Antibody Fv variants against a probable thioredoxin from Archaeoglobus fulgidus

Target, probable thioredoxin: MVMMKLFTSPTCPYCPKAEKVVSKVAKEEGVLAINLPVNTDEGLKEALKFGIRGVPALVINDKYLILGVPDEGELRQLIRKLKGGEEYGAS

Starting Fv, with heavy and light chains each numbered sequentially: VH: QVQLVQSGAEVKKPGASVKVSCKASGYTFTGYKINWVRQAPGQGLEWMGEIMPKLDYTYYDEKFQGRVTMTRDTSISTAYMELSRLRSDDTAVYYCARTPFLSYETQVYWGQGTTVTVSS VL: DIQMTQSPSFLSASVGDRVTITCRASQSISDSLAWYQQKPEKAPKRLIYKADSLESGVPSRFSGSGSGTEFTLTISSLQPEDFATYYCQQIFGHTTTFGQGTKLEIK

Structure prediction before any mutation:
Amino acid sequence: MVMMKLFTSPTCPYCPKAEKVVSKVAKEEGVLAINLPVNTDEGLKEALKFGIRGVPALVINDKYLILGVPDEGELRQLIRKLKGGEEYGAS
Amino acid sequence: QVQLVQSGAEVKKPGASVKVSCKASGYTFTGYKINWVRQAPGQGLEWMGEIMPKLDYTYYDEKFQGRVTMTRDTSISTAYMELSRLRSDDTAVYYCARTPFLSYETQVYWGQGTTVTVSS
Amino acid sequence: DIQMTQSPSFLSASVGDRVTITCRASQSISDSLAWYQQKPEKAPKRLIYKADSLESGVPSRFSGSGSGTEFTLTISSLQPEDFATYYCQQIFGHTTTFGQGTKLEIK
């Protein structure tokens, strides 16, 4: 199971772009993605857990950290690798 | 006006402990991290750890893990750093600093420093 | 921990000179780097955050650049008040570490 946690804030100018990239890849690859604004108690608690000091930041499977707006192609390749290399059929 | 006022100078013997306080004013204490940084005479800045008072969250540099404890009392807006099993190379000025959760959002404010001298 | 190495450790220069201080990280830290100035017996003052973003109230003669593992602080024309010790700090992970410092003195 692959899960993406995208950390954002209301004042972050690049966070909308990161949200679009993560949402697109999550939909294409059939994996879970959630947004965690750091101005919420839940978002703050999770961000402290992973040592997040800047947004946008993306944590995948509670292990892999990507700072900034993810590259769509690199993110897609990473998600496919984490899924064990098996392809999902067209949805 | 943001202000961090630290406790006064301390002289300690090797093997003892020291507890430095950092009283905050002029802002919502629980909304910001407090960092502890020290500087030995003639040496550079050394980050020791941080506390997020809202959640009683702490994280320590590995060099100090097991000897340092960072705490806070939110009722009096005060953070504390305690360093145990002191040795002569712990002689330094100890600073507290207020930082935002996101390192680029607001200014960093520093306390005046607390000199701790460890000698026989 | 991420190691931060500054060079040079010591620099002698004259008012009006252009100086460059470099900082190298032991691993990529993206743009998660700050620069501090410290004068004798004073607390440090942050000049630059996020590698190249100037703090409010810091003179424009200060600039930062770099990403990944190599970063520079540049002072385009030294003023008398710029003689101080300068530190980089990585602000990437759970811990943050400082470079060893660069002492900038008047020639």

Structures and binding changes alike were computed, not measured, and reflect how a model judged each variant's interface.

Step 1. Light Thr96Leu replaced a CDR-L3 threonine that rested against target Arg53. The swap was predicted to be slightly helpful and was carried forward. Leucine kept the contact, while light His94 lost its packing with target Phe50 and its hydrogen bond to the target Gly51 backbone. A larger nonpolar side chain may have better suited the aliphatic stem of the arginine.

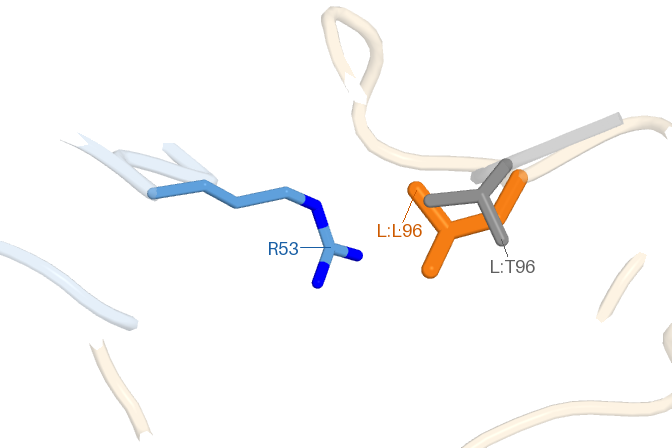
Light Thr96Leu beside target Arg53, with the old side chain in gray, the new one in orange and the target in blue. Each close-up shows one of several predicted models, with close polar atoms joined by dashes; the text follows the consensus of the predictions, so the two can differ.

Step 2. Heavy Lys33Trp removed a CDR-H1 positive charge that lay near the like charge of target Arg53. It was predicted to be very harmful relative to the best design so far and was dropped. The variant could not be placed on the target with confidence. Any relief of repulsion was perhaps outweighed by the difficulty of fitting an indole ring there.

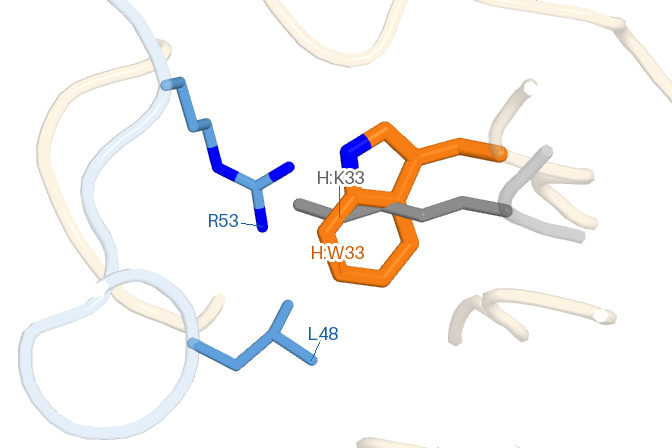
Heavy Lys33Trp with target Leu48 and Arg53.

Step 3. In CDR-H3, heavy Phe101Leu exchanged a ring that lay across target Val38, Leu44, Ala47 and Leu48. This swap was predicted to be strongly harmful, so phenylalanine stayed. No reliable binding pose emerged. Although also hydrophobic, leucine probably lacked the reach and flat surface needed to cover this largely helical patch.

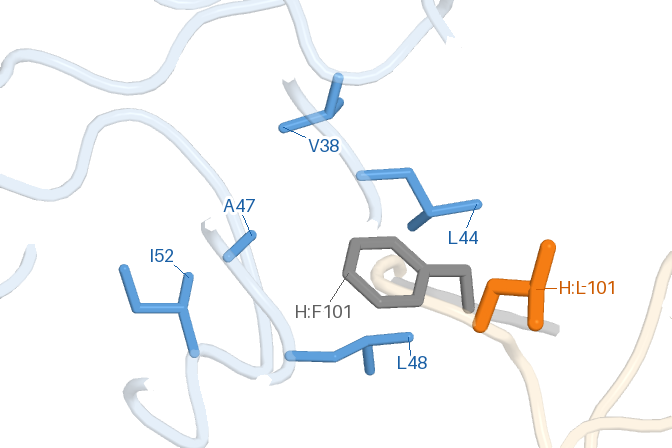
Heavy Phe101Leu with target Val38, Leu44, Ala47, Leu48 and Ile52.

Step 4. Heavy Asp56Gly altered a CDR-H2 residue with no consistent target contact. The predicted effect was severely harmful, and the swap was discarded. The modelled pose became uncertain, which direct contacts did not explain. Aspartate may have helped shape the loop that presented heavy Lys54, Leu55 and Tyr57 to the target, whereas glycine would allow more backbone freedom.

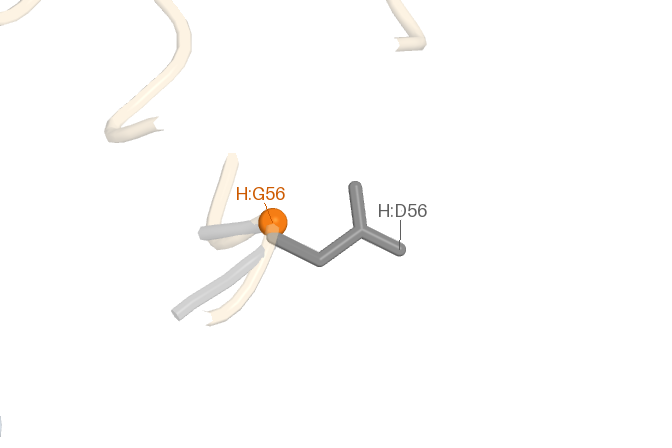
Heavy Asp56Gly, with the old binder laid onto the new pose and no target residue near enough to draw.

Step 5. Heavy Leu55Gly removed a CDR-H2 side chain that leaned on the helical target residues Leu44 and Lys45. It was predicted to be harmful and was not kept. Glycine made no lasting contact, although light His94 gained packing with target Phe50 and a hydrogen bond to the target Leu48 backbone. These gains apparently did not make up for the loss of nonpolar cover on the helix.

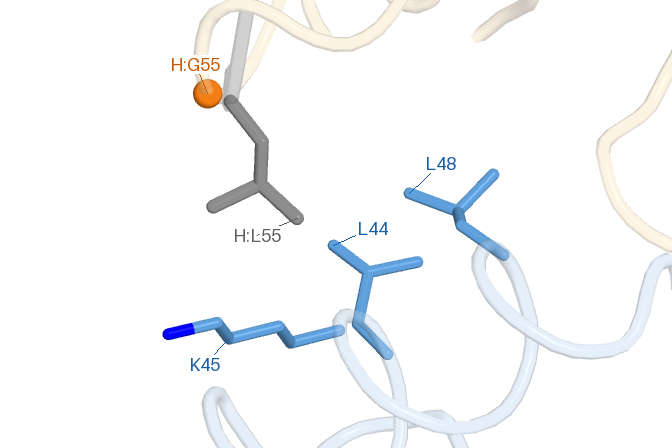
Heavy Leu55Gly with target Leu44, Lys45 and Leu48.

Step 6. Heavy Tyr57Leu replaced a CDR-H2 tyrosine that both packed against target Leu48 and hydrogen-bonded to its backbone. Predicted to be very harmful, the swap left the best design so far unchanged. The new contacts were too uncertain to assign. Leucine offers neither a hydroxyl nor an aromatic face, and either loss could have mattered.

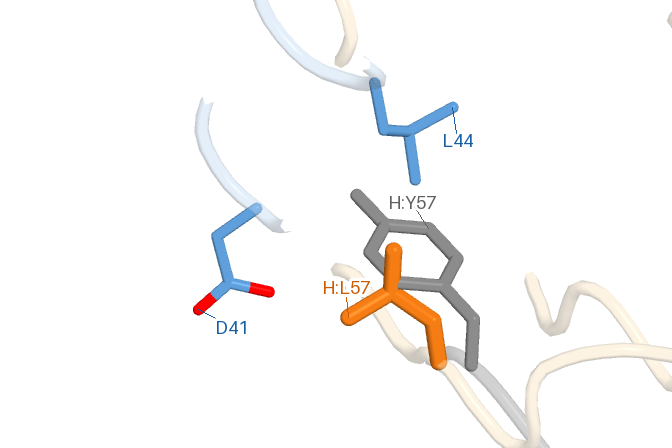
Heavy Tyr57Leu with target Asp41 and Leu44, the old binder laid onto the new pose.

Step 7. Heavy Lys33Tyr/light Leu96Glu changed two neighbours of target Arg53: the lysine held a like charge nearby, and the leucine touched it. Together they were predicted to be highly harmful, and neither was retained. The complex had no dependable pose, despite the apparently better charge match. The ring may have crowded the site, as suspected for tryptophan in step 2, or burying glutamate may have been costly; the two effects could not be separated.

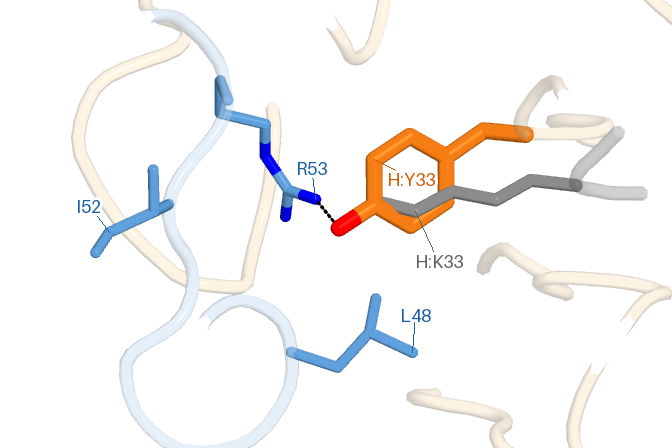
Heavy Lys33Tyr with target Leu48, Ile52 and Arg53.

Step 8. Heavy Leu102Asp put an acid in place of a CDR-H3 leucine that lay along target loop residues Arg53, Gly54 and Val55. The change was predicted to be strongly harmful and was set aside. No trustworthy arrangement of the complex was obtained. A short, charged side chain probably gave up nonpolar packing and was costly to strip of water, even with an arginine nearby.

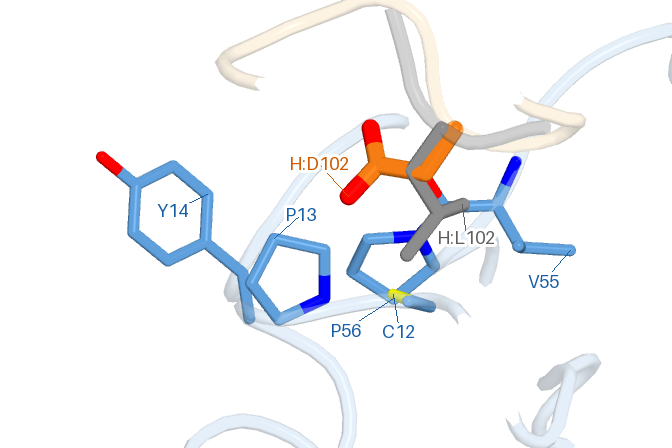
Heavy Leu102Asp with target Cys12, Pro13, Tyr14, Val55 and Pro56, the old binder laid onto the new pose.

Step 9. Heavy Lys33Leu/light His94Arg replaced the lysine near target Arg53 and a CDR-L3 histidine that touched target Gly51 and hydrogen-bonded to Arg53 through its own backbone. The pair was predicted to be helpful and entered the best design so far. Heavy Leu33 made no regular target contact. Light Arg94 kept both histidine contacts and added a hydrogen bond to the target Leu48 backbone. Heavy Phe101 reached target Ile52, while heavy Leu102 and Ser103 lost contact with target Arg53, and heavy Tyr104 with target Gly54. Leucine may have relieved repulsion without aromatic bulk, and the long arginine may have improved anchoring, but neither swap was tested alone.

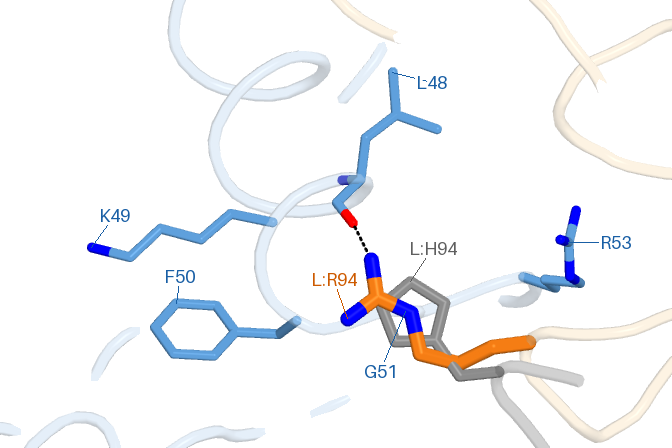
Light His94Arg with target Leu48, Lys49, Phe50, Gly51 and Arg53.

Step 10. Light Ser30Ile/Ser32Tyr/Phe92Leu changed two CDR-L1 serines without stable target contacts and a CDR-L3 phenylalanine that met target Leu67, on a strand. All three were carried forward, as the combination was predicted to be helpful. Light Ile30 and Leu92 both packed against target Leu67, and light Tyr32 against target Gly54. Heavy Ser103 touched target Arg53 and regained their backbone hydrogen bond, heavy Tyr104 returned to target Gly54, and heavy Phe101 left target Ile52. Broader light-chain coverage was a plausible cause, though the credit belonged to the set.

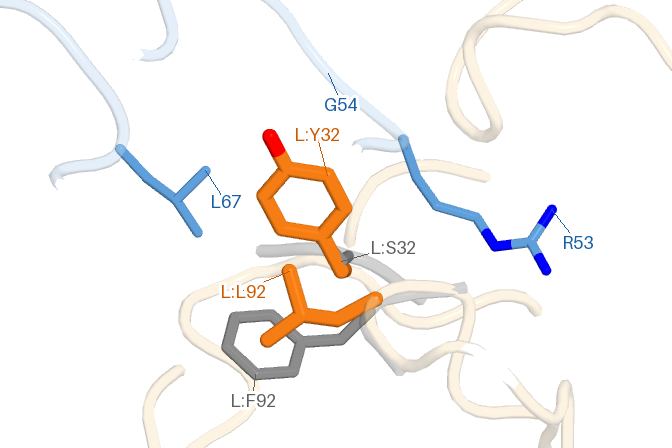
Light Phe92Leu and Ser32Tyr with target Arg53, Gly54 and Leu67.

Step 11. Heavy Thr106Pro altered a CDR-H3 position that made no persistent contact with the target. It was predicted to be helpful and joined the best design so far. Proline made no such contact either, so the contacts offered no explanation. Its restricted backbone may have steadied the loop carrying heavy Phe101 through Tyr104.

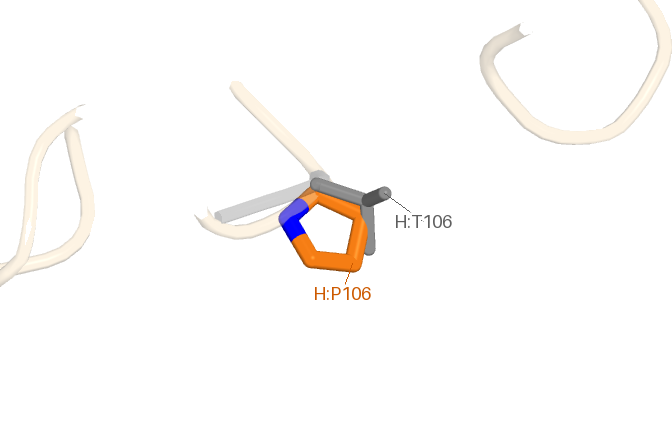
Heavy Thr106Pro, with no target residue near enough to draw.

Step 12. Heavy Met52Ile replaced a CDR-H2 methionine that spanned target Leu44 and Leu48. The swap was predicted to be harmful, and methionine remained. Isoleucine touched only Leu48. Heavy Lys54 and Leu55 gained packing with target Asp41, but heavy Leu102 lost target Val38, and light Ile30 and Leu92 lost target Leu67. The cost may have come from this wider shift across the interface more than from the local loss.

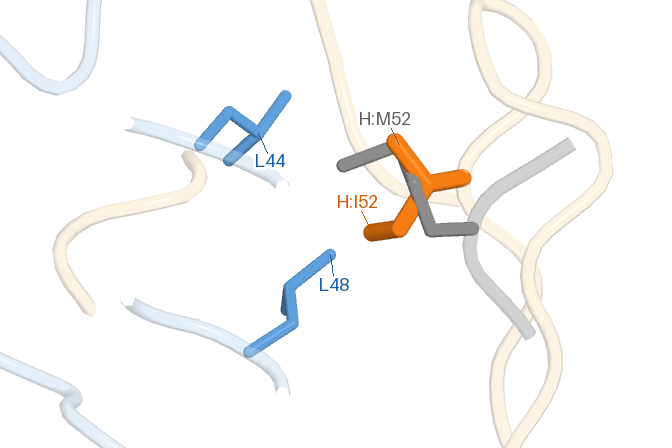
Heavy Met52Ile with target Leu44 and Leu48.

Step 13. Heavy Met52Val/Tyr104His changed the same methionine and a CDR-H3 tyrosine that lay against target Gly54 and hydrogen-bonded to the target Val55 backbone. The pair was predicted to be harmless, making little difference, and was not adopted. Valine reached only target Leu48, histidine held no steady contact, and heavy Phe101 lost target Val38, Ala47 and Leu48. These losses did not account for the neutral result, which cautioned against blaming step 12 on the missing Leu44 contact alone.

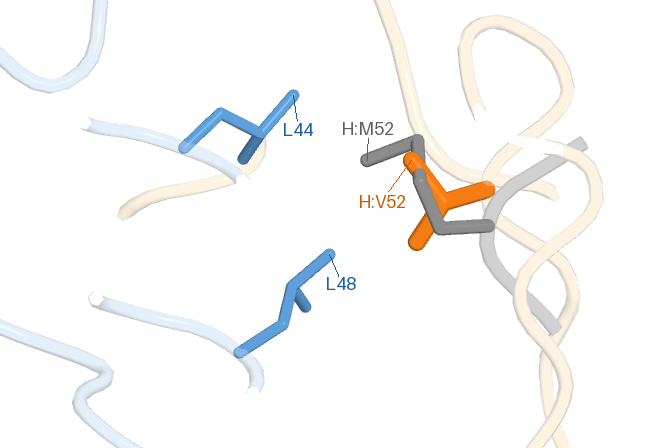
Heavy Met52Val with target Leu44 and Leu48.

Step 14. Heavy Met52Tyr/Leu102Phe put rings in place of the methionine on target Leu44 and Leu48 and the leucine on target Val38, Gly54 and Val55. This was predicted to be very harmful, and both swaps were dropped. The rings kept those contacts, heavy Phe102 added target Arg53, and light Tyr32 reached target Leu67. However, heavy Phe101 lost target Val38 and Ala47, and heavy Ser103 no longer packed against target Arg53. Extra bulk at either position may have displaced heavy Phe101, although step 13 had tolerated similar losses, so contacts alone did not settle the cause.

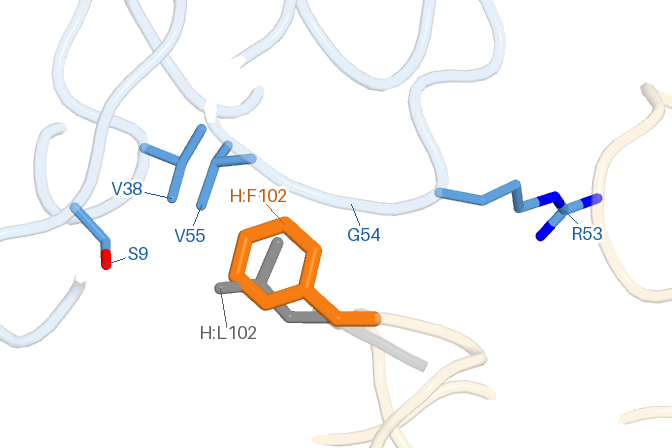
Heavy Leu102Phe with target Ser9, Val38, Arg53, Gly54 and Val55.

The best design overall was that of step 11, with predicted binding far better than the start. It carried heavy Lys33Leu/Thr106Pro and light Ser30Ile/Ser32Tyr/Phe92Leu/His94Arg/Thr96Leu, and its interface was modelled with confidence.

Final Fv: VH: QVQLVQSGAEVKKPGASVKVSCKASGYTFTGYLINWVRQAPGQGLEWMGEIMPKLDYTYYDEKFQGRVTMTRDTSISTAYMELSRLRSDDTAVYYCARTPFLSYEPQVYWGQGTTVTVSS VL: DIQMTQSPSFLSASVGDRVTITCRASQSIIDYLAWYQQKPEKAPKRLIYKADSLESGVPSRFSGSGSGTEFTLTISSLQPEDFATYYCQQILGRTLTFGQGTKLEIK

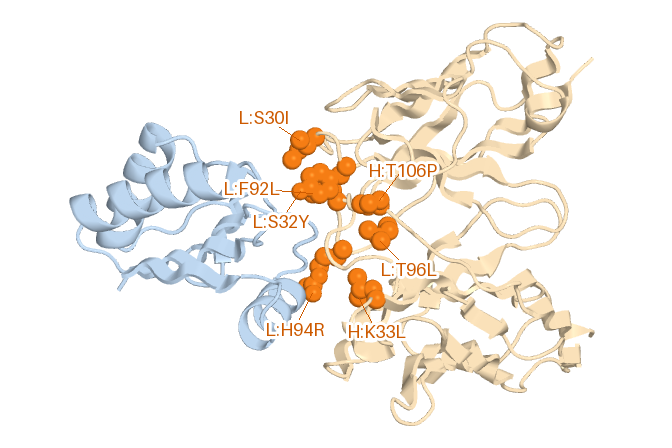
The final complex, with the target in pale blue, the binder in pale orange and side chains that differ from the start as orange spheres.

The predictions favored nonpolar cover of target Val38, Leu44, Ala47 and Leu48, supplied by aromatics at heavy 57 and 101, leucine at heavy 55 and methionine at heavy 52. Along the target loop from Gly51 to Val55, they favored leucines at heavy 102 and light 96. As parts of combined swaps, they also favored tyrosine at light 32 on that loop, arginine at light 94 reaching the backbone of target Leu48 and Lys49, aliphatic residues at light 30 and 92 on target Leu67, and an uncharged leucine at heavy 33. Salt bridges from heavy Glu50 to target Arg53 and heavy Lys54 to target Asp41 were present in the final model but were never tested. Away from direct contact, heavy Asp56 and Pro106 were preferred, possibly for loop shape. The predictions argued against glycine at heavy 55 or 56, leucine at heavy 57 or 101, isoleucine at heavy 52, aspartate at heavy 102, a bulky ring at heavy 33, and rings at heavy 52 and 102 together.